Recognition of a helix and loop surface by a nanobody

A protein surface that mixes small nonpolar side chains with carboxylates and exposed backbone is hard to complement. A binder must exclude water from the nonpolar patches while replacing the hydrogen bonds that polar groups lose on burial. The target here, a plant O-methyltransferase dimerisation domain-containing protein from Actinomycetes, offers such a surface, and the sequence shown may be a single domain of it. All structures in this account are predictions, and every statement about binding is inferred from them without measurement.

Target sequence: MSTATQTMEQHEIIWTLTNHVVVSRSVHVVAEFGVADHIDDEVVSVKQLASACAANPDALDRVLHLLAAHGIFERHADGYRHTEASRLLCTEHPRSMVPSPA

Starting nanobody, 124 residues: QVQLVESVGGLVQPGDSLRLSCAASGPTSRVKLVAWFRQVPGKEREFVSHINARGNAVYADSVEGRFTISRDSAKRTVYLQMNTLAPEDTAAYYCAAITRLRGDLEEAEAYDSWGQGTLVTVSS

The two are predicted to dock like this:
């Protein structure tokens, strides 16, 4: 590989790792607030999700938008719906990745 | 069908406290939110508060700081602690539940299960 190609690959590695931290933090936010539990088989608006979770709607939309870019939720003009990945964040899912609430 | 039963309300003096409870039965694992509404005769039902399964709560401006909604999942019960009661809090109080988010969660039309209501009277 050329030196230029190798340099671009090194920058991509660091950039990719940094992006994974942000995405991972976004998954934890969604899990902490229980957002996935408020989405069934239909699109649910950010306003409804934020109200149900007592969360800031603009902040929640930014988190969900980022996760949707990685296949965790599906973004629509009027809100979000589940993907197979985001269903794993539901408390009642048989293979749930979040703890049950106390 | 989720069934909801409110506790007996009461007659109290201004400044008093009262705690209402809402006991849920049936397929309660599908409940996403439980809310309290209140109604004065001749008026529409007014949103008071709602709480989700994780304990996240929202309050109407008129009650925030005076009322507290809480839940006990082991008892399948939601509570409304009403402090510093005033004559304007006199109403029939209703417990409501929703199993799927739809519409505006501060509007009564969003809720698909309702208790029978309980009267709270604050003497004037």
């Amino acid at each position: 590989m050329s030196t230029a190609t190798q340099t671009m690959e090194q920058h991509e590695i660091i950039w990719t790792l940094t992006n994974h931290v942000v995405v991972s933090r976004s998954v934890h936010v969604v899990a902490e607030f229980g957002v996935a539990d408020h989405i069934d088989d239909e699109v649910v608006s950010v306003k409804q999700l934020a109200s149900a979770c007592a969360a800031n709607p603009d902040a929640l939309d930014r988190v969900l938008h980022l996760l949707a870019a990685h296949g965790i939720f599906e973004r629509h003009a009027d809100g979000y719906r589940h993907t197979e990945a985001s269903r794993l964040l539901c408390t009642e899912h048989p293979r749930s990745m979040v703890p049950s609430p106390a | 069908q989720v069934q909801l039963v409110e506790s007996v309300g009461g007659l109290v003096q201004p400044g008093d406290s009262l705690r209402l409870s809402c006991a849920a039965s049936g397929p309660t694992s599908r409940v996403k939110l439980v809310a309290w509404f209140r109604q004065v005769p001749g008026k529409e039902r007014e949103f008071v508060s709602h709480i989700n399964a994780r304990g996240n709560a929202v309050y109407a401006d008129s009650v925030e700081g005076r009322f507290t909604i809480s839940r006990d999942s082991a008892k399948r019960t939601v509570y409304l602690q009403m402090n510093t009661l005033a004559p304007e809090d006199t109403a029939a109080y209703y417990c409501a539940a929703i199993t799927r988010l739809r519409g505006d969660l501060e509007e009564a039309e969003a809720y698909d299960s309702w208790g029978q209501g309980t009267l709270v009277t604050v003497s004037s």

Residues are numbered sequentially along each chain, without an antibody numbering scheme. In the starting model, the nanobody's CDR2 loop reaches from the target's His38 and Ala52 to its Thr91 and Pro99, while CDR3 lies against target residues 48 to 52. Each round mutates the nanobody and compares it with the parent sequence, the best design up to that point.

The first round combines N52S in CDR2 with L105M in CDR3, and the variant is predicted to bind more weakly. In the parent, Asn52 hydrogen bonds to the target's His38 and the backbone of Ala52, while Leu105 rests on target Ser51 and Ala52. The variant has no reliable placement on the target. Serine may be too short to bridge asparagine's partners, but the two mutations cannot be judged separately.

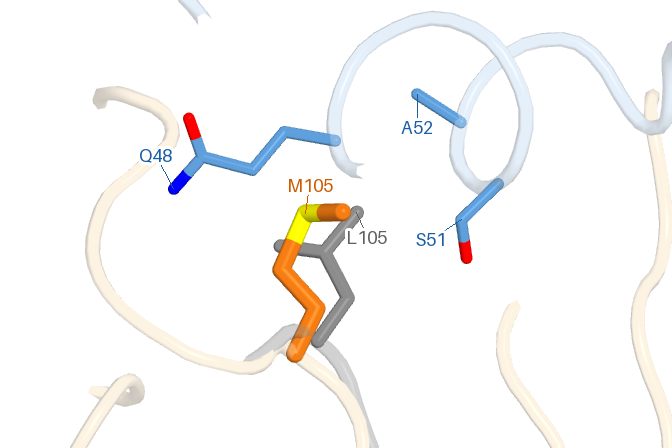
L105M beside target Gln48, Ser51 and Ala52, with the old side chain in gray, the new one in orange and target residues in blue. Here and below, any dashes link polar atoms that lie close in one sampled model; the text goes by what most predictions agree on, which may be fewer bonds.

R54H in CDR2 with L101F in CDR3 gives a poorer predicted binder. The parent's Arg54 lies against target Gly34 and Pro101 and hydrogen bonds to Thr91 and the Pro99 backbone. Its Leu101 fits against target His38, Gln48 and Ala52. Both flexible side chains become rigid rings, and the modelled complex is too uncertain to show which matters.

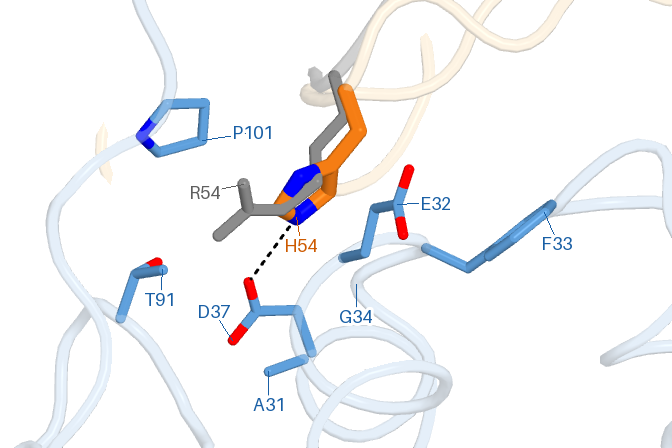
R54H near target Phe33, Gly34, Thr91 and Pro101.

With N56F in CDR2 and G103N in CDR3, the modelled interaction gets weaker. Asn56 normally touches the target's Cys53 and hydrogen bonds to its backbone, and the backbone of Gly103 bonds to target Gln48. No convincing complex emerges. A phenyl ring cannot replace the amide's hydrogen bond, although losing glycine's flexibility could also contribute.

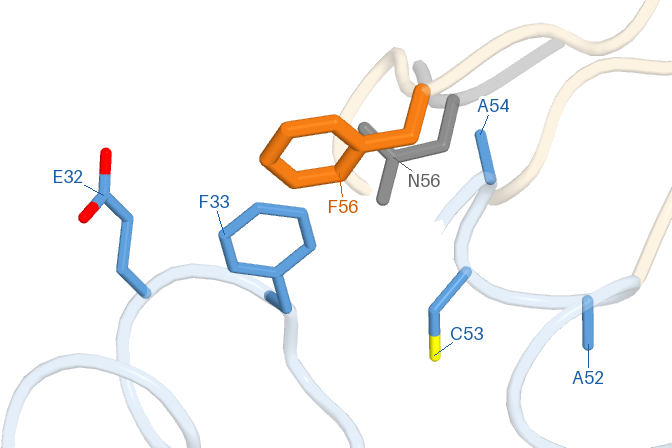
N56F near target Phe33, Cys53 and Ala54.

L101F by itself is predicted to bind more weakly. Leucine's fit against target His38, Gln48 and Ala52 gives way to an uncertain binding mode. Since both side chains are hydrophobic, size or shape is the likely difficulty, and this mutation could account for the second round without R54H.

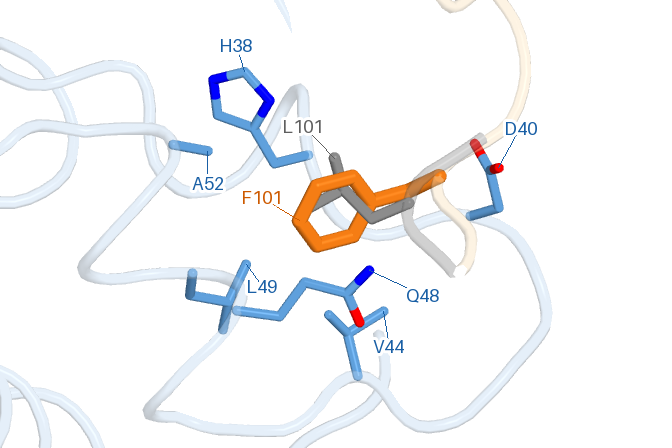
L101F among target His38, Gln48, Leu49 and Ala52.

The modelled interface deteriorates with R100I in CDR3. Arg100 only grazes the target's Asp40, yet the isoleucine variant cannot be placed with confidence. So slight a contact does not explain the result, though a positive charge may help near a carboxylate even at a distance.

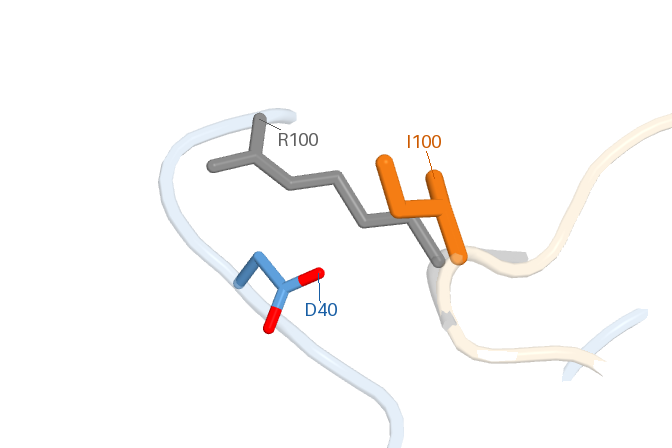
R100I near target Asp40.

Pairing N52I in CDR2 with T99N in CDR3 yields a poorer predicted binder. Isoleucine cannot reproduce the side-chain hydrogen bonds of Asn52 to target His38 and the Ala52 backbone, and the complex is left undefined. The nanobody's Thr99 has no lasting contact with the target, which casts suspicion on position 52, but an effect on the shape of CDR3 remains possible.

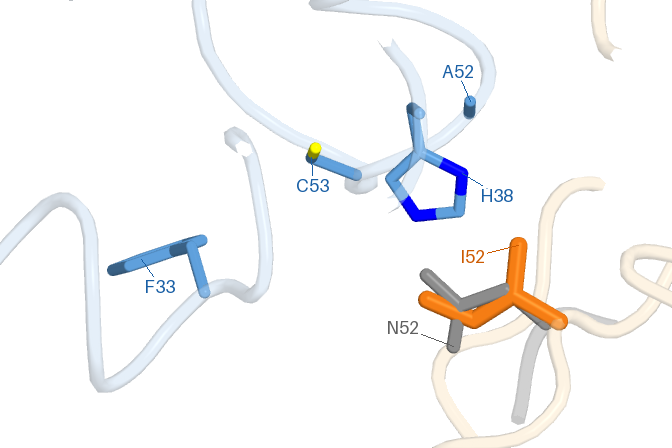
N52I near target Phe33, His38, Ala52 and Cys53.

H50E in CDR2 makes the modelled interaction weaker. His50 hydrogen bonds to the target's Ser51, whereas the glutamate variant finds no dependable orientation. A carboxylate can accept a bond from serine, but it is costly to desolvate and may be unwelcome near a site that already carries acidic groups.

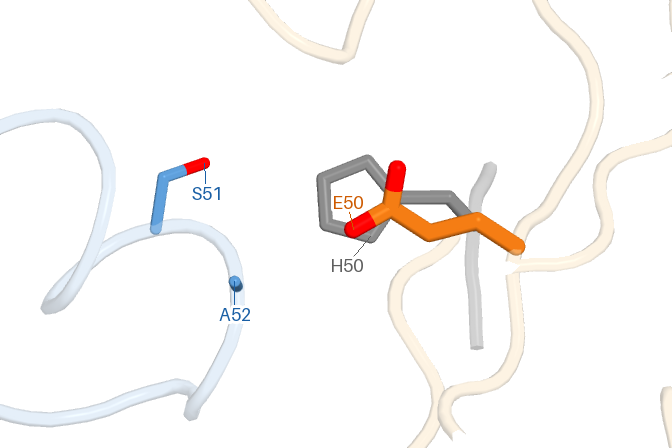
H50E beside target Ser51 and Ala52.

A53L in CDR2 is predicted to bind far more tightly. Ala53 hardly reaches the target's Pro101, while leucine settles against target Asp37. Other contacts appear too: the nanobody's Leu33 meets target His38, Asn52 hydrogen bonds to the backbone of target Phe33, and Asn56 lies against that same phenylalanine. The larger nonpolar side chain plausibly fills a gap and seats the surrounding loops. This variant becomes the parent sequence.

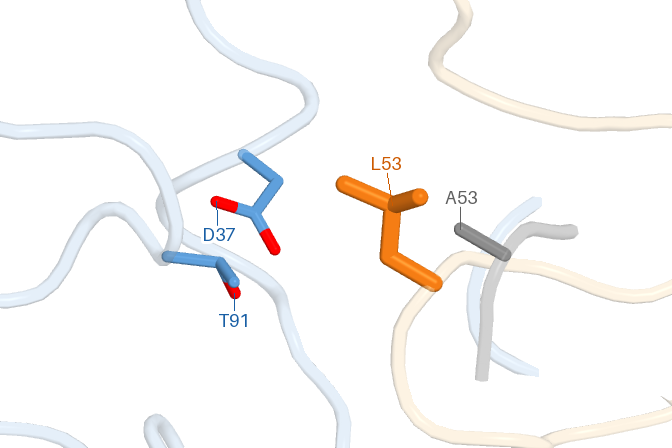
A53L near target Asp37 and Thr91.

R54N with A57P, both in CDR2, gives a much poorer predicted binder. In the parent, Arg54 covers target Phe33 and Gly34 while bonding to Thr91 and the Pro99 backbone, and Ala57 just brushes target Ala54. The variant has no credible bound arrangement. Asparagine lacks arginine's reach and proline restricts the backbone, so either could be responsible.

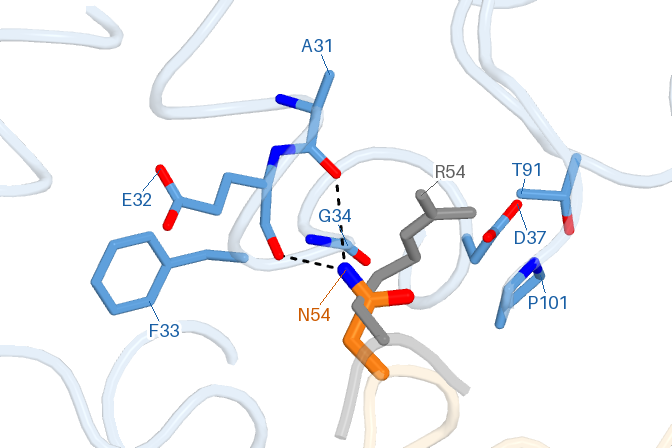
R54N near target Phe33, Gly34, Thr91 and Pro101.

With L33Y in CDR1, the modelled interface deteriorates sharply. Leu33 sits against the target's His38 and Ala52, and tyrosine leaves the position of the nanobody unresolved. As at position 101, a space that suits leucine appears unable to take an aromatic ring.

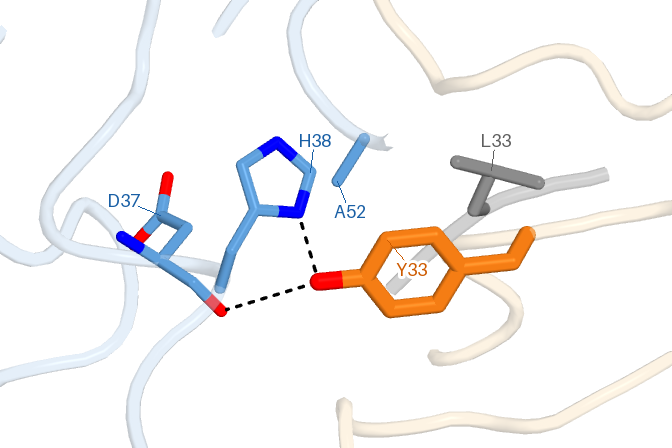
L33Y near target Asp37, His38 and Ala52.

S29A in CDR1 leaves predicted binding essentially unchanged. Serine and alanine both make only glancing contact with the target's Glu92, so the hydroxyl seems to contribute little. The parent sequence keeps its serine.

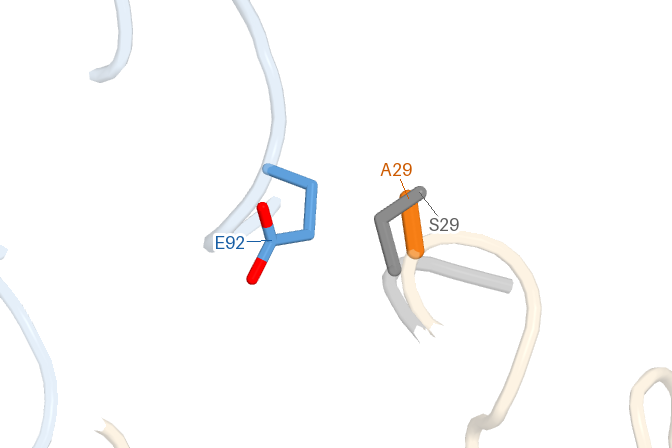
S29A near target Glu92.

G103L in CDR3 is predicted to bind more weakly. Gly103 is only in marginal contact with target Gln48 in this parent, and leucine comes no closer. The contacts do not explain the loss, but the loop may need a backbone conformation that glycine adopts more easily.

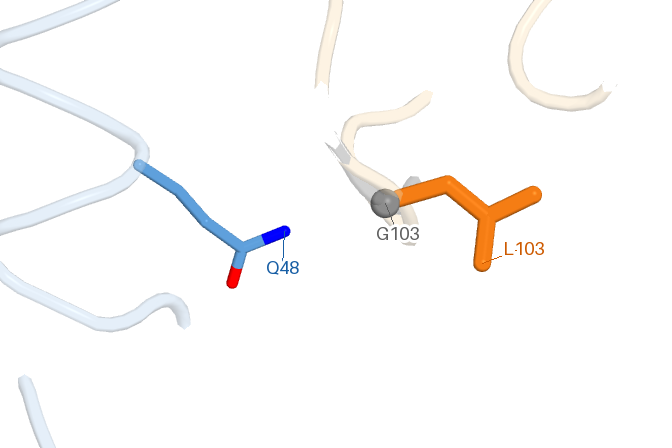
G103L near target Gln48.

The modelled interaction gets stronger with L101T in CDR3. Leucine lies against target His38, Gln48, Leu49 and Ala52. Threonine keeps only His38 and Gln48, but adds a hydrogen bond to the histidine, while elsewhere Leu53 leaves target Asp37. Together with the phenylalanine result, this suggests that a compact polar side chain is worth more here than broad nonpolar contact. L101T joins A53L in the parent sequence.

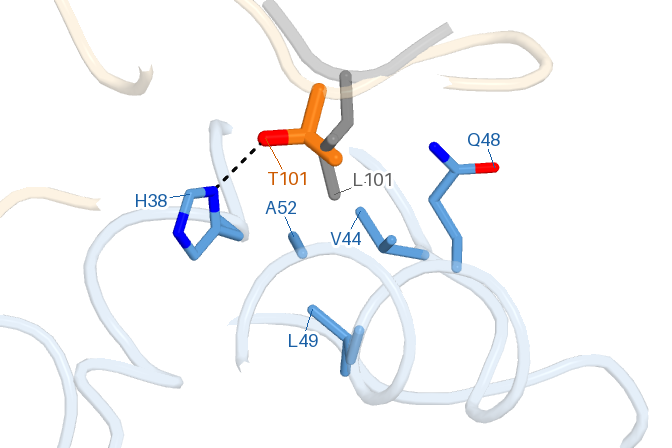
L101T among target His38, Gln48, Leu49 and Ala52.

R102T and G103R, neighbours in CDR3, together make a poorer predicted binder. Arg102 scarcely touches target Gln48, to which the Gly103 backbone now bonds. In the variant, the backbone of Thr102 takes over that bond and Arg103 leans on the glutamine. The nanobody's Lys32 gains a salt bridge with target Asp40, but Arg100 loses the one it has in this parent, and Thr101 loses its bond to target His38. The loop seems to shift unfavorably, though neither mutation is isolated.

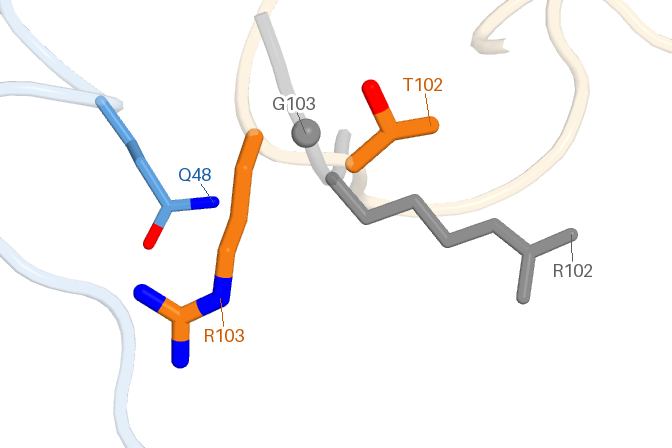
R102T and G103R beside target Gln48.

L53R in CDR2 is predicted to bind more weakly. Leucine, which now rests on target Thr91, is replaced by an arginine that lies along target Glu92 and forms a salt bridge with it. Meanwhile Arg54 loses its hydrogen bond to Thr91, and the framework residue Ser73 loses its packing on target Pro101 and its backbone bond with Ala102. The new ion pair apparently fails to repay the disturbance around it.

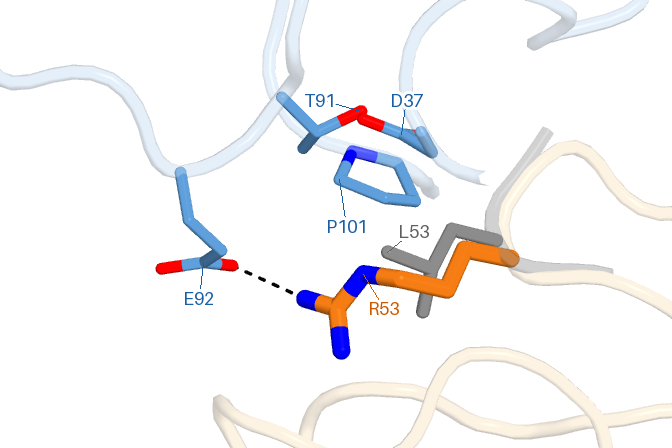
L53R near target Asp37, Thr91, Glu92 and Pro101.

With S29R in CDR1 and N56R in CDR2, the modelled interface improves. Where Ser29 merely approaches target Glu92, Arg29 forms a salt bridge with it and bonds to its backbone. Arg56 preserves asparagine's contact with target Phe33 and Cys53 and adds hydrogen bonds to the backbone of Cys53 and Ala54. Both make plausible use of arginine's length and donor groups, but the credit cannot be divided. Both are carried into the parent sequence.

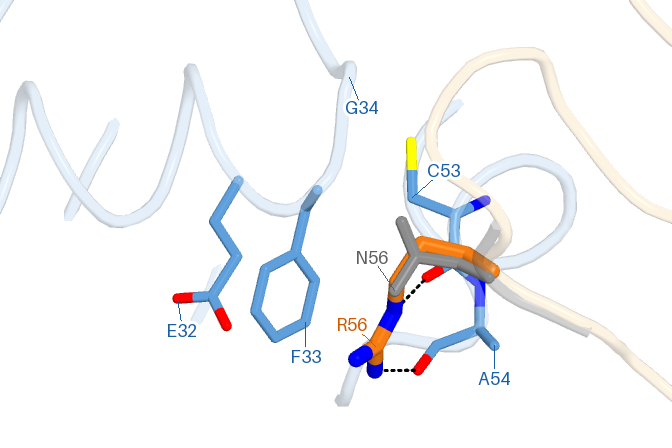
N56R near target Phe33, Cys53 and Ala54.

R54H, now tested alone, makes the modelled interaction weaker. Histidine still touches target Phe33 and Gly34 and also meets Glu32 and Pro101, but it lacks arginine's hydrogen bonds to Thr91 and the Pro99 backbone. Arg29 also loses its bond to the Glu92 backbone, and Ser73 its packing on Pro101. Wider contact seems a poor substitute for long-reaching donors, so Arg54 stays.

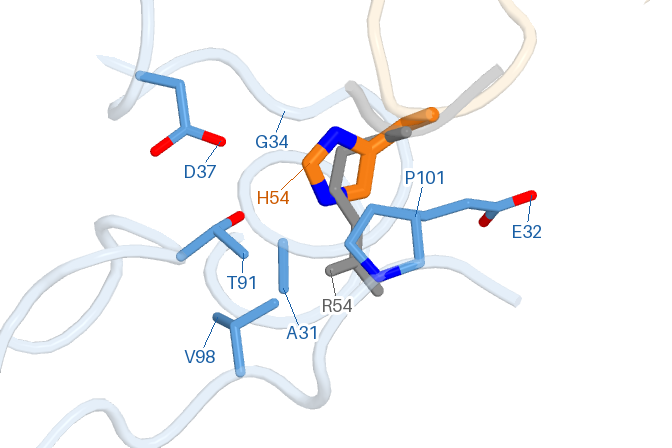
R54H near target Glu32, Gly34, Thr91 and Pro101.

The best design overall carries S29R, A53L, N56R and L101T. It is predicted to bind far more tightly than the starting nanobody, and its interface is modelled with confidence.

Final sequence: QVQLVESVGGLVQPGDSLRLSCAASGPTRRVKLVAWFRQVPGKEREFVSHINLRGRAVYADSVEGRFTISRDSAKRTVYLQMNTLAPEDTAAYYCAAITRTRGDLEEAEAYDSWGQGTLVTVSS

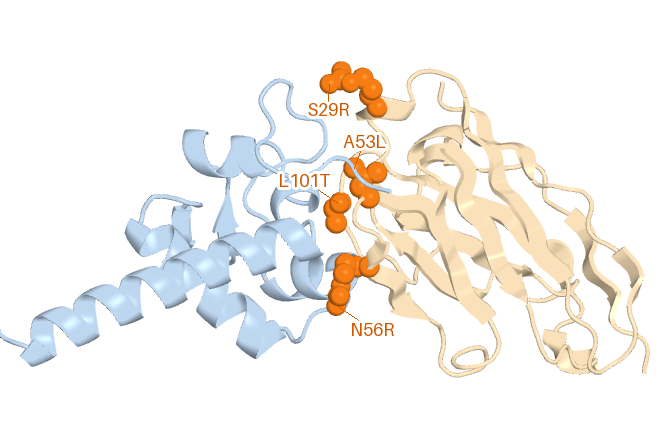
The whole final complex, with the target in pale blue, the nanobody in pale orange and the side chains that differ from the start as orange spheres.

For this target, the predictions favor a CDR2 that combines nonpolar fit with hydrogen bonds to exposed backbone. Leucine at position 53 sits by the target's Thr91, and Arg54 reaches both that threonine and the Pro99 backbone. Around target His38, the favored side chains are modest in size: leucine at 33, threonine at 101 and asparagine at 52, the last tested only in paired mutations. Arginines at 29 and 56, supported as a pair, serve target Glu92 and the backbone of Cys53 and Ala54. His50, Arg100 and Gly103 are best retained, although their contacts explain this less well.

The predictions disfavor aromatic rings at nanobody positions 33 and 101, a shorter side chain at 54, glutamate at 50 and bulk at 103. They also make charge a matter of placement. An arginine that reaches Glu92 from position 29 is part of a better predicted binder, whereas one that reaches it from position 53 comes at the expense of neighbouring contacts.